# Mutating a nanobody against an Armillaria Mug135-like protein

The target is a Mug135-like C-terminal domain-containing protein from Armillaria, possibly just one domain of it.

Target sequence: MPCIRRHPADQDDEMPAWARRMEERLEERFIRIENILIKTYNLQSSAGRFRVPYEVVPTADGVDPTQRAHNPLPPLRTVHDMRNLTAAQLNNYLDTYGIPYGRRTTREAKISSLRTYIGCIAEV

Starting nanobody, numbered sequentially rather than by an antibody scheme: QVQLQESGGGLVQAGGSLRLSCAASGSISFIRIGGWYRQAPGKEREFVATITSRDTTDYADSVKGRFTISRDNAKNTVYLQMNSLKPEDTAVYYCAVNTQYRRYYTTNFDYWGQGTQVTVSS

Co-folded model of the target and the binder:
């Protein structure tokens, strides 16, 4: 008797659990790879150049913090943009990226941590 | 193509609870970001809550501590547990999702539900 085999497009609506887990792991890996590439790009741009803006670094979840629905943050395209953050915006960036800080952390230390995270090593 | 089906809305007394569900179906592997928005009559649609595939949550200040967003990845479903409901929570609640890898989150989601009415009486 011939074996009836369904065309892949005719499969049931549910994806197998193992395939769903594999896609989640692949997305996590792509997020990490993209993060590394953007930070590496920003390192190359870190000569303090106003002419070559930094690229936005997504969160660990792959979310653009400048284009989120709730409390979007101002883009960090230059070192000047980082220095122009309000105290609240700076803290929000640190929280969003999961960068630790305490009550005694100075503004300059917070900015330094944020710059290091996004690949901006220029000292200006 | 993805379709969203909301359920769990209704009429409830102040101080009561409701649980909204949003089931995603169609060509979907998983919900990357799920969210709830609401719109009261004569007001603009406002953010309520979001959740990511890694369970990172965010809430509007007005609902924080009273509402809990959650997800069931196996069912491609996002939930909103609403406790200590107030008359000002009365609105149409909309589910929204993003399913695309590498899409940066924006103010516009890829897919939206039709909405479910929540009415909180005093």
């Amino acid at each position: 008797m011939p074996c009836i085999r369904r065309h892949p497009a005719d499969q049931d609506d549910e994806m197998p659990a193992w395939a769903r887990r594999m896609e989640e792991r692949l997305e996590e890996r792509f997020i990490r790879i993209e993060n590394i590439l953007i930070k590496t790009y920003n390192l190359q741009s870190s000569a303090g150049r106003f002419r070559v803006p930094y690229e936005v670094v997504p969160t660990a979840d792959g979310v653009d913090p400048t284009q989120r629905a709730h409390n979007p943050l101002p883009p960090l395209r230059t070192v000047h943009d980082m220095r122009n953050l309000t105290a609240a915006q700076l803290n929000n960036y640190l929280d969003t990226y999961g960068i630790p800080y305490g009550r005694r952390t100075t503004r300059e230390a917070k900015i330094s941590s944020l710059r290091t995270y996004i690949g901006c090593i220029a000292e200006v | 193509q993805v379709q969203l089906q909301e359920s769990g809305g209704g009429l409830v007394q102040a101080g009561g609870s409701l649980r909204l569900s949003c089931a995603a179906s169609g060509s979907i592997s998983f919900i990357r970001i799920g969210g709830w928005y609401r719109q009261a009559p004569g007001k603009e649609r406002e953010f309520v809550a979001t959740i990511t595939s890694r369970d990172t949550t965010d809430y509007a200040d007005s609902v924080k501590g009273r509402f809990t967003i959650s997800r069931d990845n196996a069912k491609n479903t996002v939930y909103l547990q609403m406790n200590s409901l107030k008359p000002e929570d009365t609105a149409v609640y909309y589910c929204a999702v993003n399913t695309q890898y590498r899409r940066y989150y924006t103010t516009n989601f890829d897919y939206w539900g039709q909405g479910t009415q929540v009415t909180v009486s005093s």

Every structure and outcome here is computed, so the verdicts reflect predicted interface scores and not measured affinities.

## Step 1: Ile33 to Tyr

The binder's Ile33, in CDR1, only grazes target Val63. With Tyr there, the nanobody is predicted to bind more weakly, and the starting sequence remains the working design. The variant cannot be placed reliably on the target, so no contacts explain the loss.

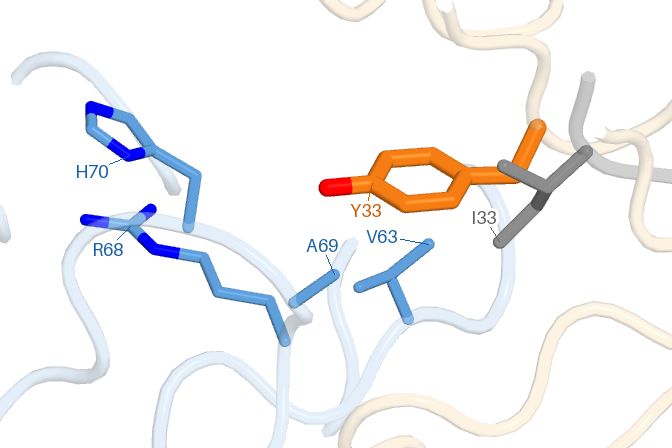
Ile33 to Tyr with target Val63, Arg68, Ala69 and His70; close-ups show the old side chain in gray, the new in orange and target residues in blue. Each close-up shows one of several predicted models, with close polar atoms joined by dashes; the text follows the consensus of the predictions, so the two can differ.

## Step 2: Asp58 to Thr

In CDR2, Asp58 rests against target His70 and hydrogen-bonds to it. The Thr variant is inferior by the score and is dropped. Its position is uncertain, but a shorter, neutral side chain may be a poorer partner for the histidine.

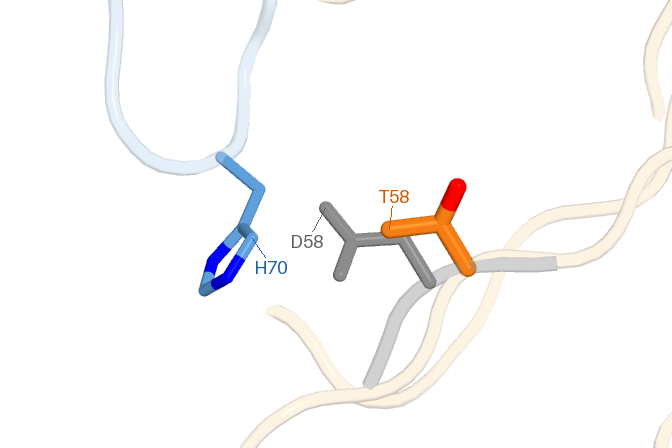
Asp58 to Thr with target His70.

## Step 3: Phe30 to Leu

The binder's Phe30, in CDR1, lies across Glu23, Glu24 and Glu27 of a target helix. Leu is predicted to bind more weakly, so Phe stays. No dependable binding mode emerges; possibly Leu covers the glutamates' carbon stems less well than a flat ring.

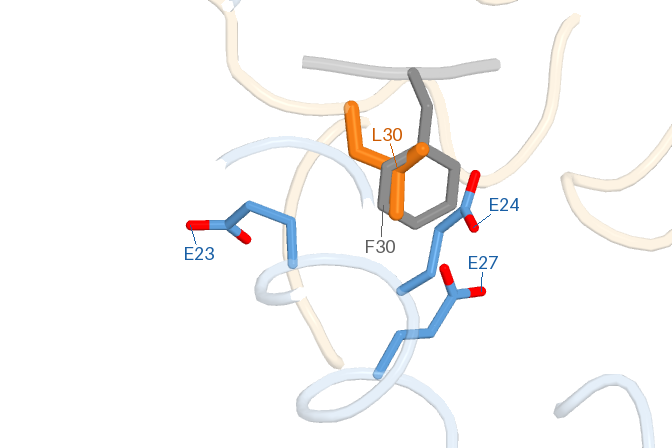
Phe30 to Leu with target Glu23, Glu24 and Glu27.

## Step 4: Tyr59 to Ala

Tyr59 of CDR2 makes only glancing contact with target His70. Changing it to Ala leaves predicted binding about the same, and the mutation is not adopted. Ala brushes His70 just as lightly, suggesting that the ring adds little to the interface.

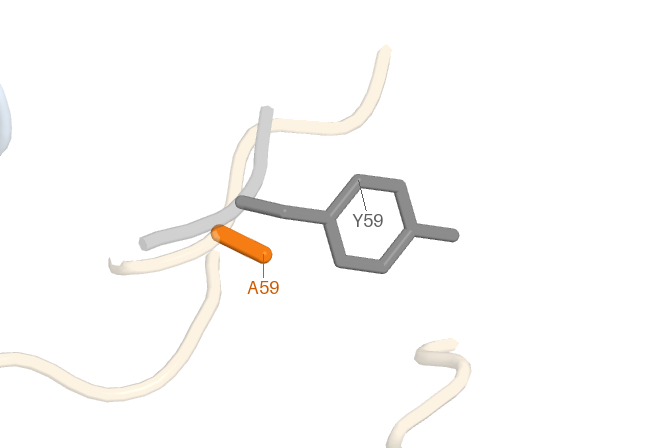
Tyr59 to Ala, with no target residue near enough to draw.

## Step 5: Arg32 to Asp and Tyr104 to Asp

Arg32 in CDR1 lies against target Glu27 and forms a salt bridge with it, while Tyr104 in CDR3 touches target Asp64. The double mutant is far inferior by the score and is discarded. It has no reliable placement. Both new carboxylates would face acidic residues, making repulsion plausible, though neither mutation can be blamed individually.

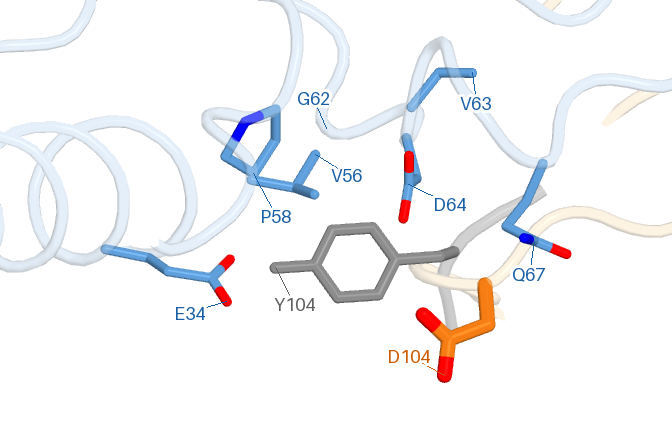
Tyr104 to Asp with target residues including Val56, Pro58 and Asp64.

## Step 6: Ser53 to Arg

Ser53, in CDR2, has no consistent contact with the target. The Arg variant is predicted to bind more tightly and becomes the working design.

Arg53 lies along target Glu27, forms a salt bridge with it and hydrogen-bonds to the backbone of target Glu24. A long, positive side chain probably suits this acidic helix, reaching where Ser cannot. Elsewhere, Arg32 gains a salt bridge to target Glu23, Arg54 meets target Ala60, and Tyr105 forms a backbone hydrogen bond with target Gly62. The binder's Phe30 loses touch with Glu27.

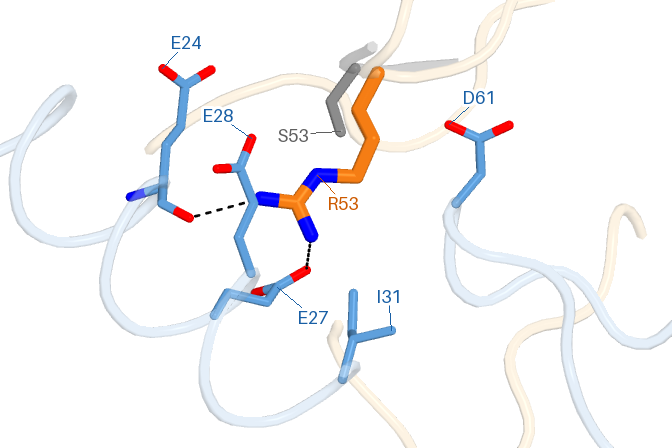
Ser53 to Arg with target Glu24, Glu27, Glu28, Ile31 and Asp61.

## Step 7: Ile33 to Tyr and Gln100 to Arg

Ile33 still just skims target Val63, and Gln100 in CDR3 has no lasting target contact. The pair comes out about level by the score, so the working design is unchanged.

Tyr33 now sits against Val63, while Arg100 finds no partner. The gain may be offset by lost packing of binder Arg32, Arg103 and Thr106 against target Glu27, Glu34 and Gln67, respectively.

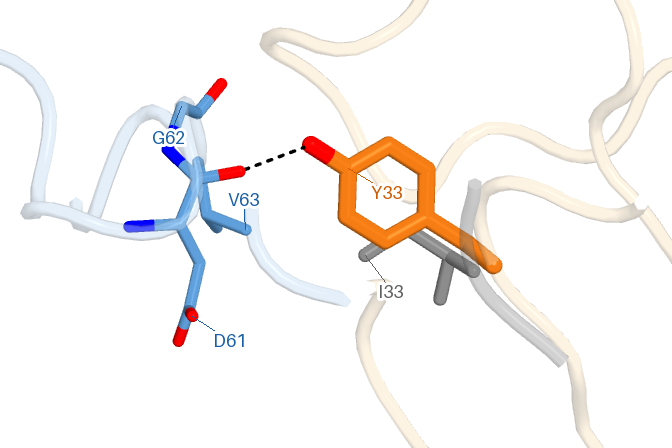
Ile33 to Tyr with target Asp61, Gly62 and Val63.

## Step 8: Ile33 to Tyr and Thr99 to Val

Here the mutation of Ile33, at the edge of target Val63, is paired with one at Thr99, a CDR3 residue that does not engage the target. This variant is predicted to bind much more tightly, and both mutations join the working design.

Tyr33 again settles against Val63, and Val99 makes no regular target contact. Arg32 loses its packing against target Glu27, Arg54 its contact with target Ala60, and Arg103 a salt bridge to target Glu34. These contacts do not explain so large a gain. Val99 might steady CDR3, but it is never tested alone, and Tyr33 brought no gain in steps 1 and 7, so the credit belongs to the pair.

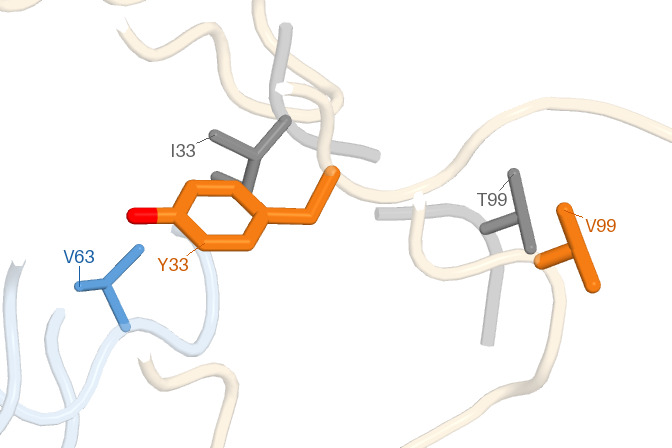
Ile33 to Tyr and Thr99 to Val with target Val63.

## Step 9: Ser29 to Glu and Tyr104 to Met

Ser29 in CDR1 touches target Met15 and hydrogen-bonds to target Glu23. Tyr104 by now nestles against target Val56, Pro58 and Asp64, with hydrogen bonds to Glu55 and the Val56 backbone. The double mutant is far inferior by the score and is set aside.

Glu29 keeps the Met15 contact and makes a backbone hydrogen bond with target Arg20, but brings its negative charge near Glu23 and Glu27. Met104 touches only target Gly62. Tyr105 loses its hold on Gly62 and framework Phe47 leaves target Ala69, although Thr107 gains contact with target Gln67. Repulsion and the loss of Tyr104's contacts could both contribute.

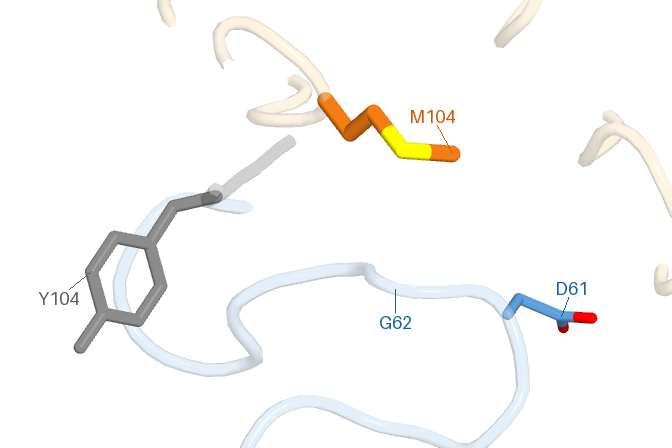
Tyr104 to Met with target Asp61 and Gly62, the old binder overlaid on the new pose.

## Step 10: Ser29 to Glu

This time only Ser29 changes, beside target Met15 and its hydrogen-bond partner Glu23. Predicted binding is much weaker, and Ser is retained.

Glu29 loses both contacts and sits near the like charge of Glu23. In CDR3, Tyr104 slips off target Val56 and Pro58, and Tyr105 loses its backbone bond to target Gly62. Repulsion may shift the whole nanobody. Since Glu29 alone is this costly, step 9 says little about Met104.

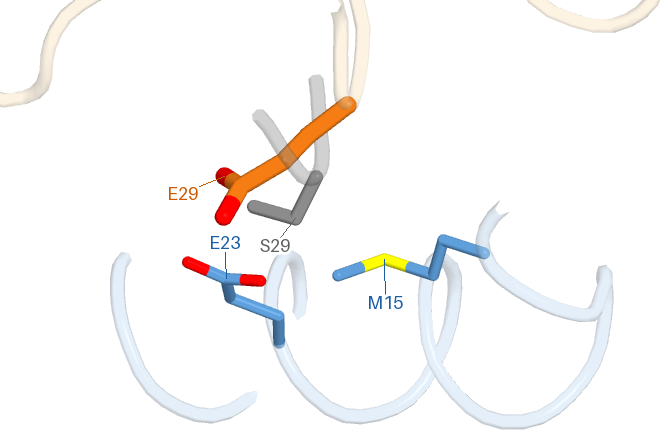
Ser29 to Glu with target Met15 and Glu23.

## Step 11: Phe30 to Tyr

The binder's Phe30 now lies against target Arg20, Glu23 and Glu24. Adding a hydroxyl to make Tyr gives a design far inferior by the score, which is not kept.

Tyr30 retains Arg20 and Glu24, loses Glu23 and hydrogen-bonds to target Glu27, while Arg54 gains a salt bridge to target Glu28. The contacts do not account for the size of the drop. Together with step 3, it suggests that this site prefers a plain aromatic ring.

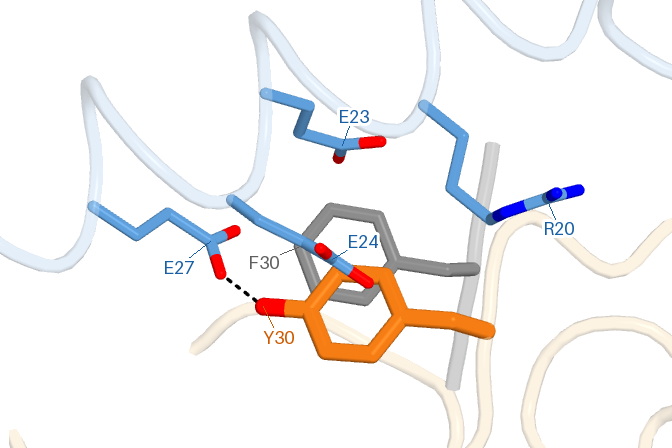
Phe30 to Tyr with target Arg20, Glu23, Glu24 and Glu27.

## Step 12: Tyr105 to Phe

Tyr105 in CDR3 leans on target Gly62 and Val63 and makes backbone-to-backbone hydrogen bonds with Gly62 and Asp64. With Phe, the nanobody is predicted to bind more weakly, so Tyr stays. Only the Gly62 hydrogen bond survives. The hydroxyl has no evident target partner, but may help position the ring and loop.

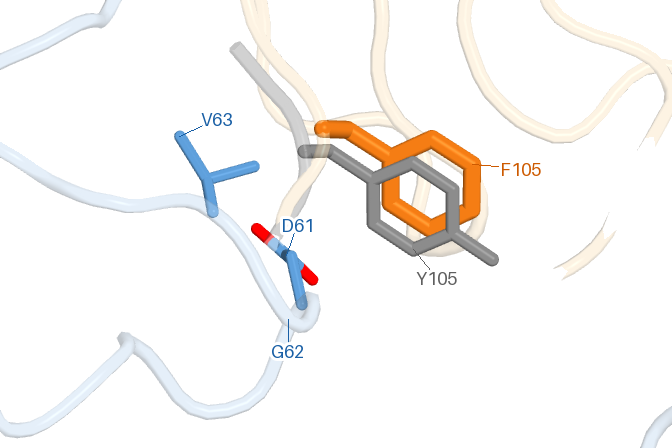
Tyr105 to Phe with target Asp61, Gly62 and Val63.

## Step 13: Asp58 to Ile

The binder's Asp58 still touches and hydrogen-bonds to target His70. Ile proves inferior by the score and is not carried forward. It keeps the contact, but its side chain cannot hydrogen-bond. With Thr also falling short, His70 appears to favor the carboxylate over either branched, neutral residue.

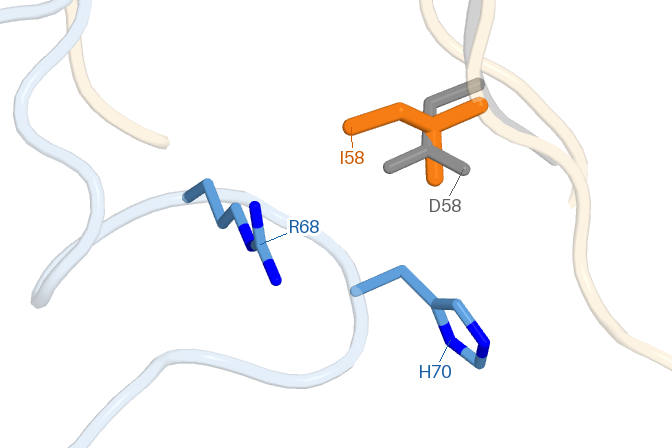
Asp58 to Ile with target Arg68 and His70.

## Step 14: Arg32 to Asp and Tyr104 to Leu

Arg32 forms salt bridges with target Glu23 and Glu27, and Tyr104 holds the target loop at Glu55, Val56, Pro58 and Asp64. The variant is predicted to bind much more weakly, and the working design stands. Its binding mode is unresolved. Asp would face like charges, and Leu lacks Tyr's ring and hydroxyl, but their effects cannot be separated.

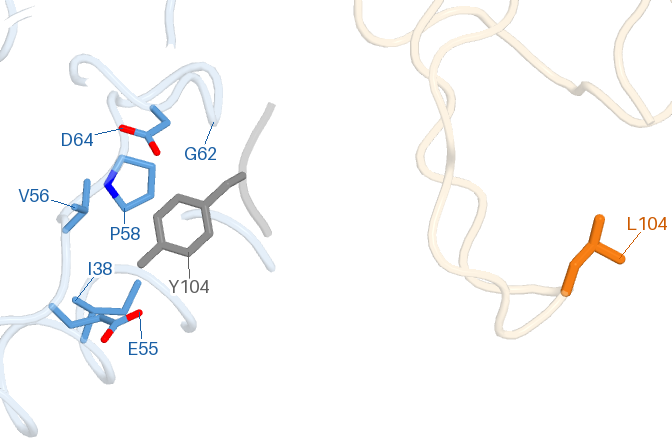
Tyr104 to Leu with target residues including Glu55, Val56, Pro58 and Asp64, the variant overlaid on the earlier design's pose.

## Step 15: Arg32 to Tyr and Arg53 to Tyr

Arg32 pairs with target Glu23 and Glu27. Arg53 also pairs with Glu27, bonds to the target's Glu24 backbone and touches its Ile31. By the score the double Tyr variant is far inferior, and both arginines stay. No trustworthy placement is found; removing both positive charges probably costs the grip on the acidic helix.

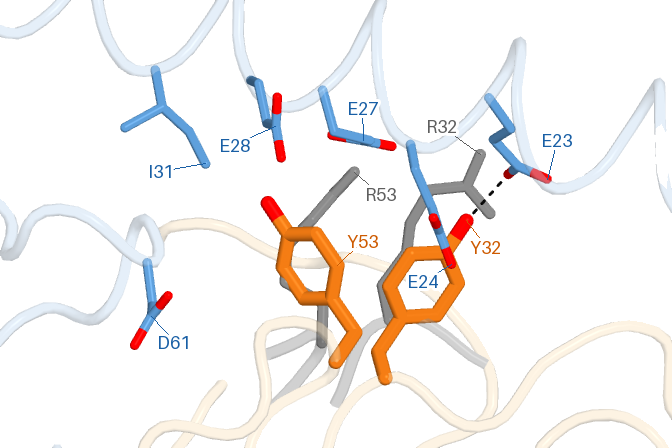
Arg32 to Tyr and Arg53 to Tyr with target Glu23, Glu24, Glu27, Glu28, Ile31 and Asp61.

## What this target wants

The best design comes from step 8 and carries Ile33 to Tyr, Ser53 to Arg and Thr99 to Val. It is predicted to bind much more tightly than the start, with moderate confidence in the modelled interface.

Final sequence: QVQLQESGGGLVQAGGSLRLSCAASGSISFIRYGGWYRQAPGKEREFVATITRRDTTDYADSVKGRFTISRDNAKNTVYLQMNSLKPEDTAVYYCAVNVQYRRYYTTNFDYWGQGTQVTVSS

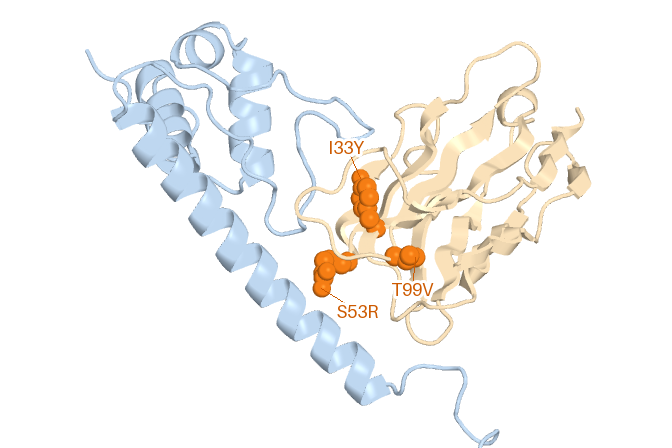
The final complex, with the target pale blue, the binder pale orange and side chains that differ from the start as orange spheres.

Against the target's acidic helix, the predictions favor Arg at binder position 53 and, on evidence from paired mutations only, at 32. They also favor a small, neutral Ser29 beside target Glu23, and Phe30 over Leu or Tyr.

Along the target's loop, they favor Asp58 for His70 and Tyr105 for the stretch from Gly62 to Asp64. Tyr104 offers both a ring and hydrogen bonds, though it is never changed alone. Tyr33, against target Val63, comes out ahead only in combination with Val99. Binder Thr52, Arg54 and Thr56 hold target Asp61, and Tyr101 covers the helix from Glu27 to Glu34, but these positions are untested.

The predictions argue against putting acidic side chains near target Glu23 and Glu27, stripping away the arginines that face them, or assuming that Phe and Tyr are interchangeable.